The target is a peptidylprolyl isomerase from the grass family, or possibly one domain of it. Enzymes of this class interconvert the cis and trans forms of peptide bonds preceding proline.

Target sequence: MSSVFRYRKLDSGVKLEDVVDGEGPVAREGDLVQFNYVCRRANGYFVHSTVNQFSGESKPVTLRLDVQEMIRGLKDVIIGMKAGGKRRALIPPEVGYIEESLQPVPEEFGPRRSLLSHAKEPLVFEVQLLKVL

The binder is an antibody Fv with a heavy chain (HC) and a light chain (LC), each numbered sequentially.

Starting design: VH: DVQLQESGPSLVKPSQTLSLTCSVTGDSISWLRWSWIRKFPGNRLEYMGYVSGRGKTYYNPSLKSRISITRDTSKNQYYLDLNSVTTEDTATYYCANLQRGYWGQGTLVTVSA VL: DIVLTQSPATLSVTPGNSVSLSCRASQSIKAFLHWYQQKSHESPRLLIKAASIRESGIPSRFSGSGSGTDFTLSINSVETEDFGMYFCQQFYSRLYTFGGGTKLEIK

Structure prediction before any mutation:
């Protein structure tokens, strides 16, 4: 499948591409959003997802687009997305899990420890924005 | 399952320091923000503040001169100290993680002579 | 401080009937509002997050709506286990505040 969208680099160092354009409201700074994600290491190894990889069931996260609540790199990815859209991004560690209070992190201890063990390397996020609240 | 349990004295005299412990099981306090909330007689709830896993704090401005929230990650516990209490500090005190929606059962602390 | 005003203070209902509980904010808080249930001698239980998103494990008879300043918790066909206190909480400001509560009691 051929993509017509260009891969781009943000001022924060995040590299992203639009995978699916949404049709709903545009996400903006400070908004409360609901989204699913898949997180992988840069080499492709799976780390965590809010979507069960076998059943397809999801447990989306609801977070404010705010650097006090979420990793800056992911906030920068979601800003400008329309609800229903999907983006894929490489998030450098400098705008990732730099503080222990930042979300999203898995609820379960094992997956959370796995994610945090990779906090100092680039992470790939694929994000599906479900709602702007 | 994550559980939060408050412990400490049920009776404190005016002018003393109210000290409470929250013991957390099923999750590590090294991550996220861990809060204290109190419920006064008449059911009014007041957010008191939080501590993070590395000790960063936020306090309700109305309490800032009297409150301290600390933690001990090796014991997986965090603490409330409220100085110079009066009878108006009588309340049920809850520990909570509001990022996850976890609450303790609450402990009633009465301040009286 | 953002003030949340809940009404009515007490709501008497016969099981099987539907009710709506109101929470009004002193300023716009967009959708940054949670609803909690608290029964006697229990900890608060999160019901609805972000005004309208039902928490996992919460029965479908509970629903939330509203944005800005006016918010509603609806309970369709109230069951006997639903009696107790209901609070709203805003998380728009870092200084969280709570409504005064609505007591749902049997008629």
């Amino acid at each position: 499948m051929s993509s017509v969208f260009r891969y781009r680099k943000l001022d924060s160092g995040v590299k992203l591409e639009d995978v699916v354009d949404g049709e709903g409201p545009v996400a903006r700074e400070g908004d409360l959003v609901q989204f699913n994600y898949v997180c992988r290491r840069a080499n492709g190894y799976f780390v965590h997802s809010t979507v069960n990889q076998f059943s397809g069931e999801s447990k989306p996260v609801t977070l404010r687009l705010d650097v006090q609540e979420m990793i800056r790199g992911l906030k920068d990815v979601i800003i400008g997305m329309k609800a229903g859209g999907k983006r894929r991004a490489l998030i450098p560690p400098e705008v990732g899990y730099i503080e222990e209070s930042l979300q999203p992190v898995p609820e379960e201890f094992g997956p959370r420890r796995s994610l945090l063990s990779h906090a100092k390397e680039p992470l790939v996020f694929e994000v599906q924005l479900l709602k702007v609240l | 399952d994550v559980q939060l349990q408050e412990s400490g004295p049920s009776l404190v005299k005016p002018s003393q320091t109210l000290s409470l412990t929250c013991s957390v099981t099923g999750d590590s306090i090294s991550w996220l923000r861990w809060s204290w909330i109190r419920k006064f007689p008449g059911n009014r709830l007041e957010y008191m503040g939080y501590v993070s896993g590395r000790g960063k704090t936020y306090y309700n401005p109305s309490l800032k001169s009297r409150i301290s929230i600390t933690r001990d990650t090796s014991k997986n516990q965090y603490y409330l100290d409220l100085n110079s209490v009066t009878t108006e500090d009588t309340a049920t005190y809850y520990c909570a993680n509001l990022q996850r929606g976890y609450w303790g059962q609450g402990t009633l602390v009465t301040v009286s002579a | 401080d953002i003030v949340l005003t809940q009404s009515p203070a007490t709501l008497s209902v016969t099981p099987g009937n539907s009710v709506s509980l109101s929470c009004r904010a002193s300023q716009s808080i967009k959708a940054f509002l949670h609803w909690y249930q608290q029964k006697s001698h229990e900890s608060p239980r999160l019901l609805i997050k972000a005004a309208s998103i039902r928490e996992s494990g919460i029965p479908s008879r509970f629903s939330g709506s509203g944005s800005g300043t006016d918010f509603t918790l609806s309970i369709n066909s109230v069951e006997t286990e639903d009696f107790g206190m209901y609070f709203c909480q805003q998380f728009y400001s870092r200084l969280y505040t709570f409504g005064g509560g609505t007591k749902l009691e049997i008629k």

The site on the target spans strands bearing Asp31, Leu32, Thr62 and Arg64, loops bearing Gln68, Leu133 and the stretch from Ile98 to Glu107, and a helical surface with Phe109, Arg112, Arg113 and Leu116. All structures and changes in binding here come from computation, not measurement. Each design is built on the best one so far, called the reference, which is initially the starting design.

## Design 1

We first assess HC Leu32Arg, HC Arg100Lys and LC Ile53His, which together are predicted to bind far less strongly than the reference. No reliable pose emerges, so we reason from the old contacts. HC Arg100 hydrogen-bonds to target Gln103 and the backbone of Val105 and Pro106. Lysine keeps the charge but may not reproduce this network.

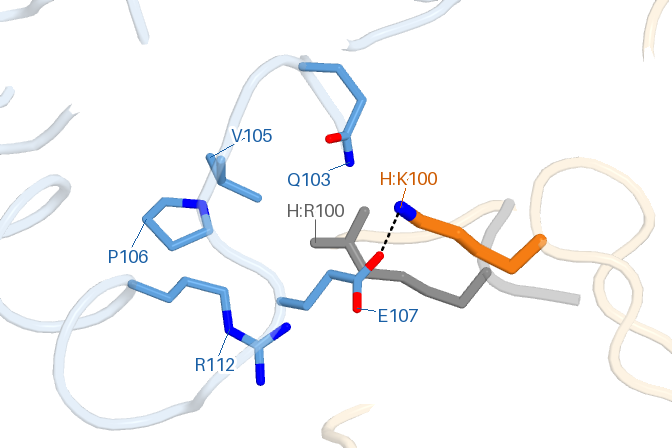
HC Arg100Lys near target Gln103, Val105 and Pro106, with the old side chain gray, the new one orange and target residues blue. Dashes in these pictures mark polar contacts in a single prediction; only those that persist from model to model count as bonds in the text.

## Design 2

Should HC Ser30Arg, Trp31Arg and Leu32Arg be made with LC Ser52Tyr, predicted recognition deteriorates sharply. HC Trp31 rests against target Glu99, Glu100 and Leu116. The new pose is uncertain, but three consecutive arginines might be repelled by target Arg112 despite the nearby glutamates.

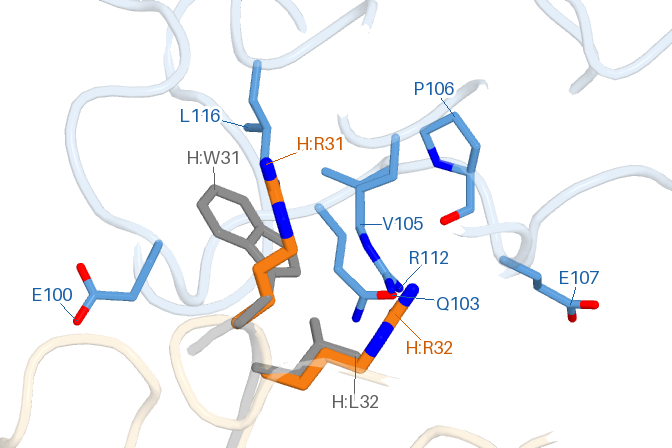
HC Trp31Arg and Leu32Arg, overlaid on the earlier pose, near target Glu100, Arg112 and Leu116.

## Design 3

HC Ser28Asp and Ser52Asn with LC Phe91Glu are predicted to reduce affinity greatly. Both serines only graze the target, whereas LC Phe91, in CDR-L3, lies against target Leu32. A carboxylate plausibly suits that nonpolar surface poorly, though no dependable model confirms it.

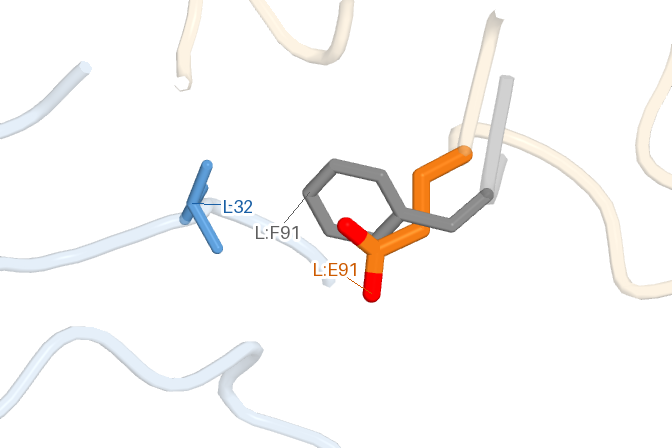
LC Phe91Glu beside target Leu32.

## Design 4

Carrying HC Asp27Glu, Leu32Tyr and Arg100Tyr, the binder is expected to bind much less readily, and its position is unresolved. Glutamate lengthens the side chain that forms a salt bridge with target Arg112, while tyrosine replaces both the leucine against target Gln103 and the hydrogen-bonding arginine. Their effects cannot be separated.

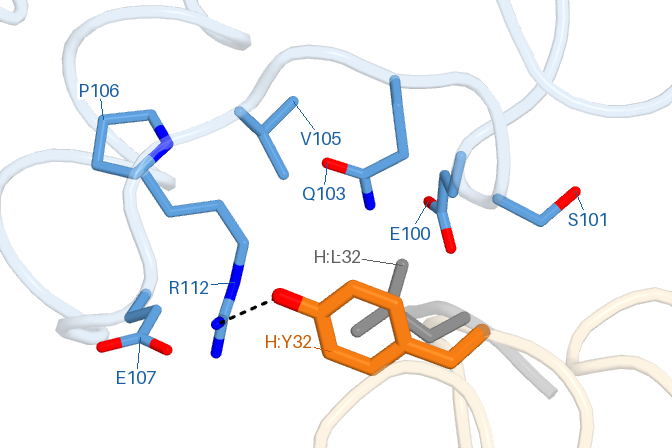
HC Leu32Tyr near target Gln103, Val105 and Arg112.

## Design 5

For HC Arg33Pro and Ser52His with LC Phe32Glu, computed binding is far weaker, with no trustworthy pose. Proline cannot donate the hydrogen bond HC Arg33 makes to the target Gln68 backbone. Glutamate removes a ring lying against target Leu32 and Arg64, and brings negative charge near target Asp31. Either could be costly.

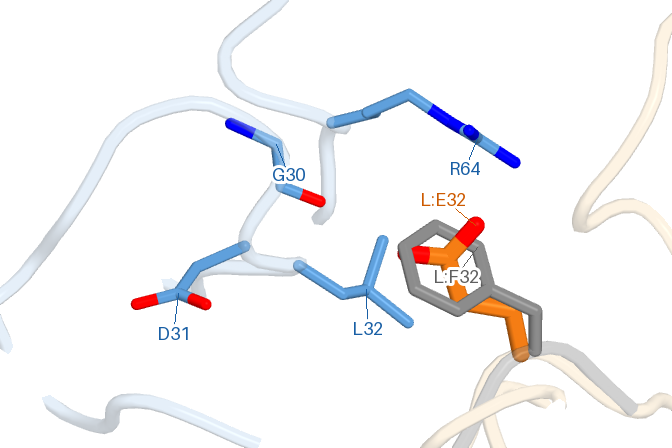
LC Phe32Glu, overlaid on the earlier pose, near target Asp31, Leu32 and Arg64.

## Design 6

If LC Lys30Ser, Phe32Tyr, Glu55Asn and Phe91Tyr are made, predicted recognition falls steeply. Both phenylalanines contact target Leu32, and the other two positions contribute little direct contact. Added hydroxyls may be hard to accommodate there, but the complex is too uncertain to tell.

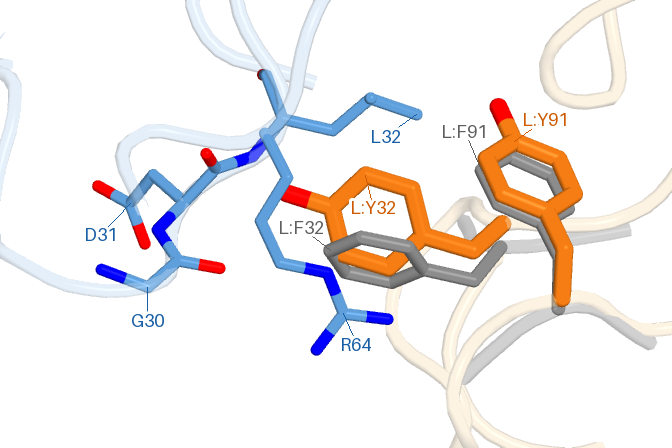
LC Phe32Tyr and Phe91Tyr, overlaid on the earlier pose, around target Leu32 and Arg64.

## Design 7

HC Asp27Asn and Leu32Arg with LC Phe91Leu are predicted to lower affinity markedly, again without a settled pose. Asparagine lacks the charge that pairs with target Arg112, arginine adds a like charge nearby, and leucine probably covers target Leu32 less well than a ring does.

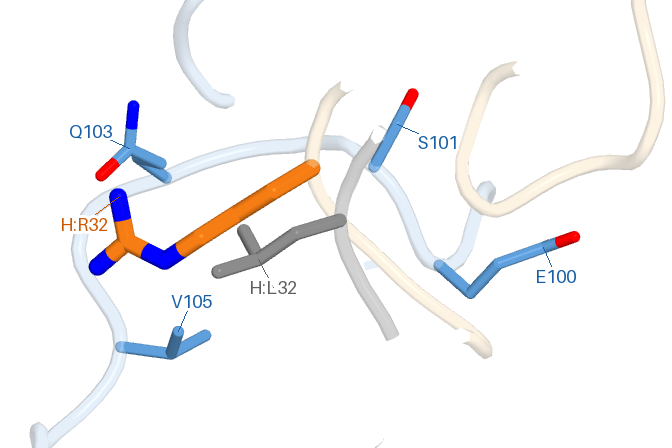
HC Leu32Arg, overlaid on the earlier pose, near target Glu100, Gln103 and Val105.

## Design 8

With HC Gln99Thr and Arg100Val and LC Phe32His, the binder is modelled to bind far less readily and cannot be placed reliably. The shorter CDR-H3 side chains probably forfeit hydrogen bonds to the target loop from Ser101 to Pro106. Histidine also offers target Leu32 a more polar ring.

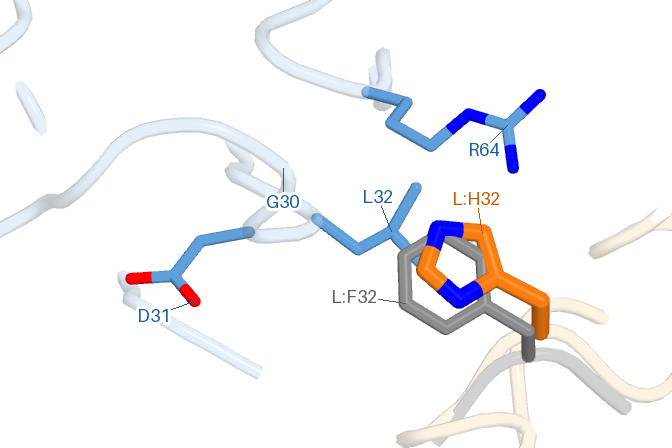
LC Phe32His near target Leu32 and Arg64.

## Design 9

Next we assess HC Trp31Phe and Leu32Tyr with LC Lys30Arg. This variant is predicted to bind more strongly and becomes the reference.

HC Phe31 keeps tryptophan's contacts with target Glu100 and Leu116, gives up Glu99, and gains Phe109 and Arg112. HC Tyr32 loses leucine's backbone hydrogen bond to target Glu100, but lies against Gln103, Val105 and Arg112 and hydrogen-bonds to the last. Where lysine only brushed target Asp31, LC Arg30 forms a salt bridge and also hydrogen-bonds to the target Leu133 backbone.

Any of these may contribute. Since HC Leu32Tyr also appears in design 4, that loss probably reflects its companion substitutions.

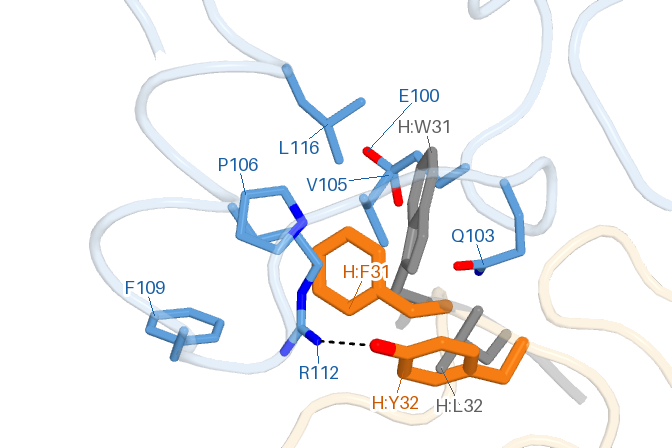
HC Trp31Phe and Leu32Tyr near target Gln103, Phe109, Arg112 and Leu116.

## Design 10

Should HC Ser28Asp, Ser30Arg and Arg33Tyr be made, predicted recognition stays about the same, and the reference is retained. HC Tyr33 preserves the hydrogen bond to the target Gln68 backbone but loses arginine's salt bridge with Glu69. HC Asp28 gains contact with target Phe109, while HC Arg30 approaches the like charge of target Arg113. Gains and losses may cancel.

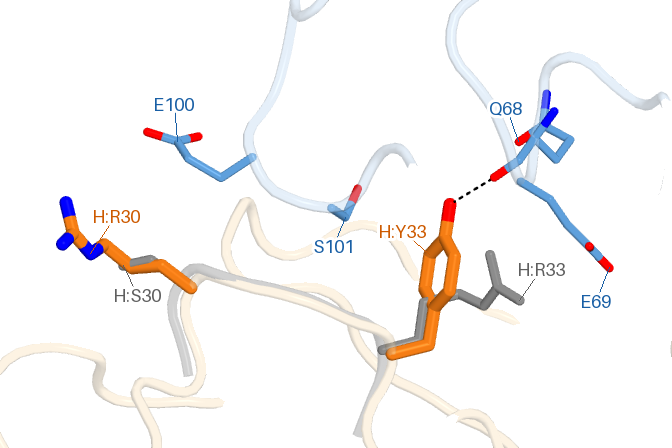
HC Arg33Tyr and Ser30Arg near target Gln68, Glu69 and Glu100.

## Design 11

HC Tyr32Leu, Lys56Asn and Arg100Tyr with LC Ile53Tyr are predicted to reduce affinity severely. Leucine cannot make tyrosine's hydrogen bond to target Arg112, and the arginine that engages target Glu107 is gone too. Both are plausible causes, although no firm pose is available.

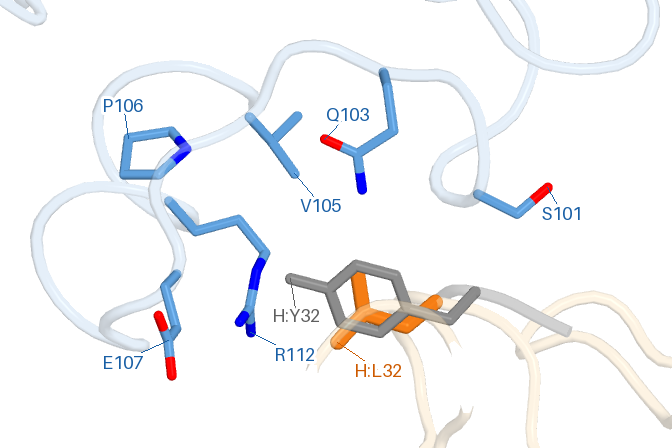
HC Tyr32Leu near target Gln103, Val105 and Arg112.

## Design 12

Given HC Phe31Leu and Arg33Asn and LC Phe91Trp, the binder is expected to bind much less readily, in no well-defined orientation. Asparagine may not reach target Gln68, leucine reshapes the contact with the target helix, and tryptophan may crowd target Leu32.

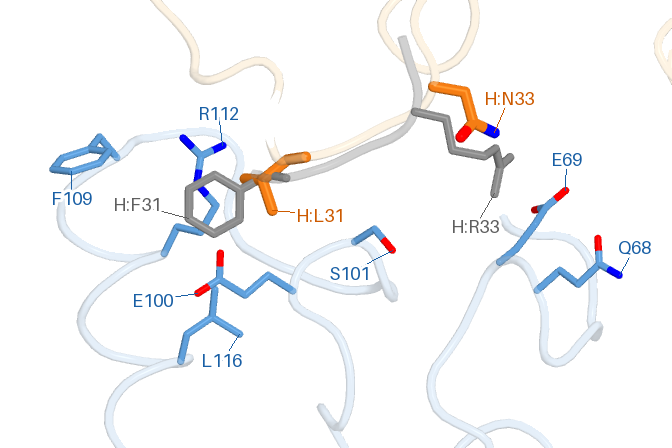
HC Phe31Leu and Arg33Asn near target Gln68, Glu69, Phe109 and Leu116.

## Design 13

For HC Asp27Gly, Ser30Asp and Arg100Leu with LC Arg94Gln, computed binding is far weaker and the pose doubtful. Glycine cannot form the salt bridge with target Arg112, and leucine's side chain cannot hydrogen-bond to the target Glu107 backbone. Relieving the like-charge approach of HC Arg100 to target Arg112 apparently does not compensate.

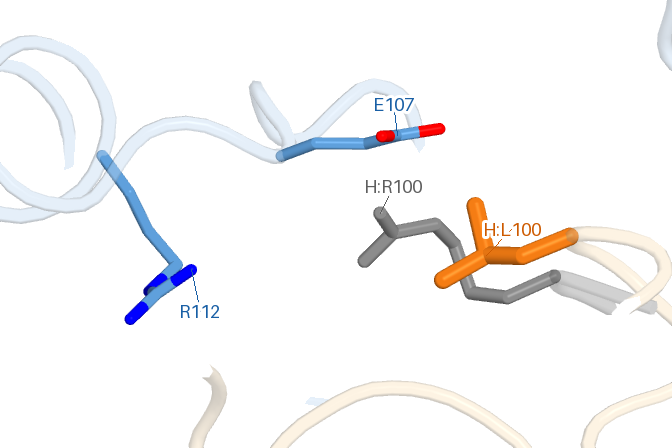
HC Arg100Leu near target Glu107 and Arg112.

## Design 14

If HC Ser28Asp, Ser30Arg and Arg33Tyr are made with LC Leu95Pro, predicted recognition improves, and all four pass into the new reference.

HC Tyr33 again holds the target Gln68 backbone and HC Arg30 sits near target Arg113, while HC Phe31 loses contact with target Phe109. Only LC Leu95Pro distinguishes this from design 10, so it appears to tip the balance. Neither leucine nor proline steadily touches the target, so contacts do not explain the gain. Proline may stiffen CDR-L3.

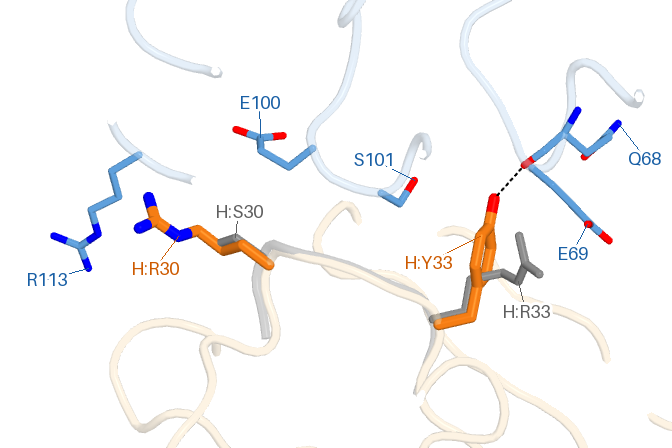
HC Arg33Tyr and Ser30Arg near target Gln68, Glu69 and Arg113.

## Design 15

HC Phe31Ile and Arg100Asn with LC Arg30Glu are predicted to diminish affinity greatly, leaving no credible pose. Glutamate would turn the salt bridge with target Asp31 into a repulsion. The HC substitutions also shrink the side chains that meet target Leu116 and Glu107.

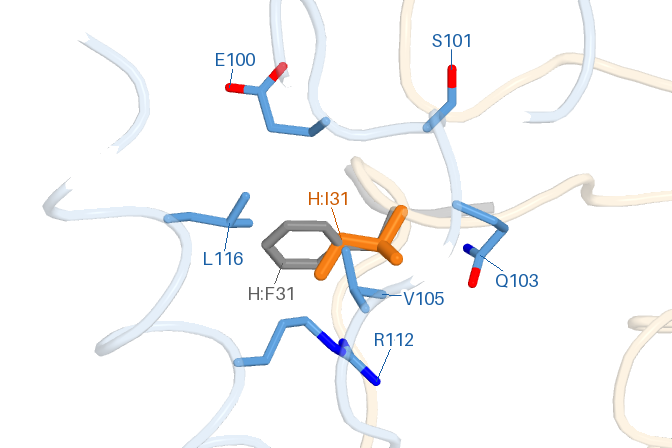
HC Phe31Ile, overlaid on the earlier pose, near target Glu100, Arg112 and Leu116.

## Design 16

Bearing HC Gly26Phe, Phe31Thr and Arg54Leu and LC Tyr92Trp, the binder is modelled to bind about as before, so the reference stands. HC Thr31 keeps only the contact with target Arg112. HC Leu54 still touches target Glu99 but loses a hydrogen bond to the Ile98 backbone. LC Trp92 retains its backbone hydrogen bond to target Arg64. New contacts from HC Asp28 to target Phe109 and HC Tyr32 to target Val105 may offset the losses.

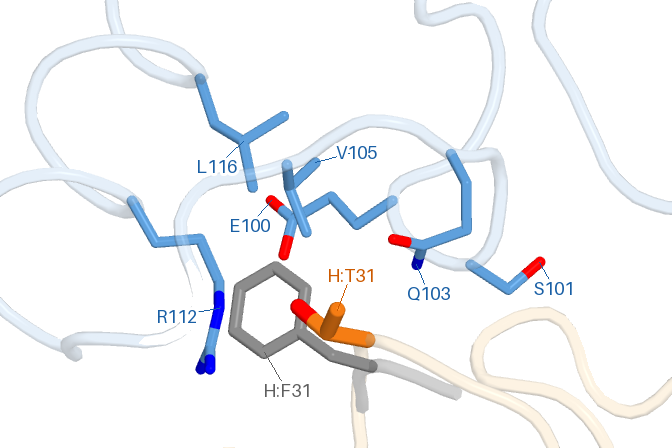
HC Phe31Thr near target Glu100, Arg112 and Leu116.

## Design 17

For HC Phe31Thr, Lys56Tyr and Arg100Tyr, predicted binding is far weaker, with no secure pose. HC Thr31 is tolerated in design 16, so suspicion falls on losing HC Lys56, which hydrogen-bonds to target Gln68, or HC Arg100, which lies against target Glu107.

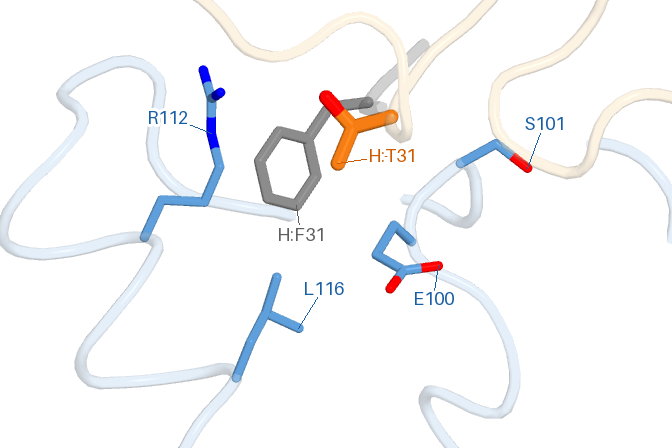
HC Phe31Thr, overlaid on the earlier pose, near target Glu100, Arg112 and Leu116.

## What the target wants

Design 14, which also carries the substitutions of design 9, is the best overall. It is predicted to bind far better than the start, with moderate confidence in its interface.

Final design: VH: DVQLQESGPSLVKPSQTLSLTCSVTGDDIRFYYWSWIRKFPGNRLEYMGYVSGRGKTYYNPSLKSRISITRDTSKNQYYLDLNSVTTEDTATYYCANLQRGYWGQGTLVTVSA VL: DIVLTQSPATLSVTPGNSVSLSCRASQSIRAFLHWYQQKSHESPRLLIKAASIRESGIPSRFSGSGSGTDFTLSINSVETEDFGMYFCQQFYSRPYTFGGGTKLEIK

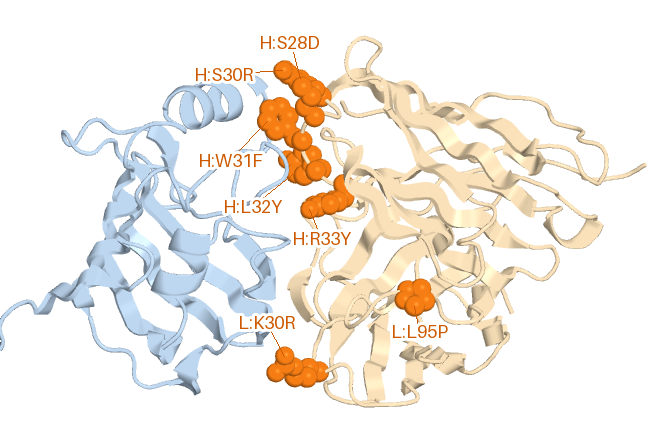
The final complex, with the target pale blue, the binder pale orange and side chains that differ from the start as orange spheres.

On the target's strands, the predictions favor phenylalanines at LC 32 and LC 91 against Leu32, and arginine at LC 30 opposite Asp31. Around target Arg112, they favor aspartate at HC 27 for a salt bridge and tyrosine at HC 32 for packing and hydrogen bonding. HC Arg100 belongs beside target Glu107, HC 33 suits a long hydrogen-bond donor reaching the target Gln68 backbone, and proline is favored at LC 95. Phenylalanine serves at HC 31, though threonine can be tolerated.

The predictions argue against arginine at HC 32, an acid at LC 30, and replacing HC Asp27, HC Arg100 or either of those LC phenylalanines. Every design that does so is computed to fare far worse, but each carries other substitutions too, so these warnings remain inferences.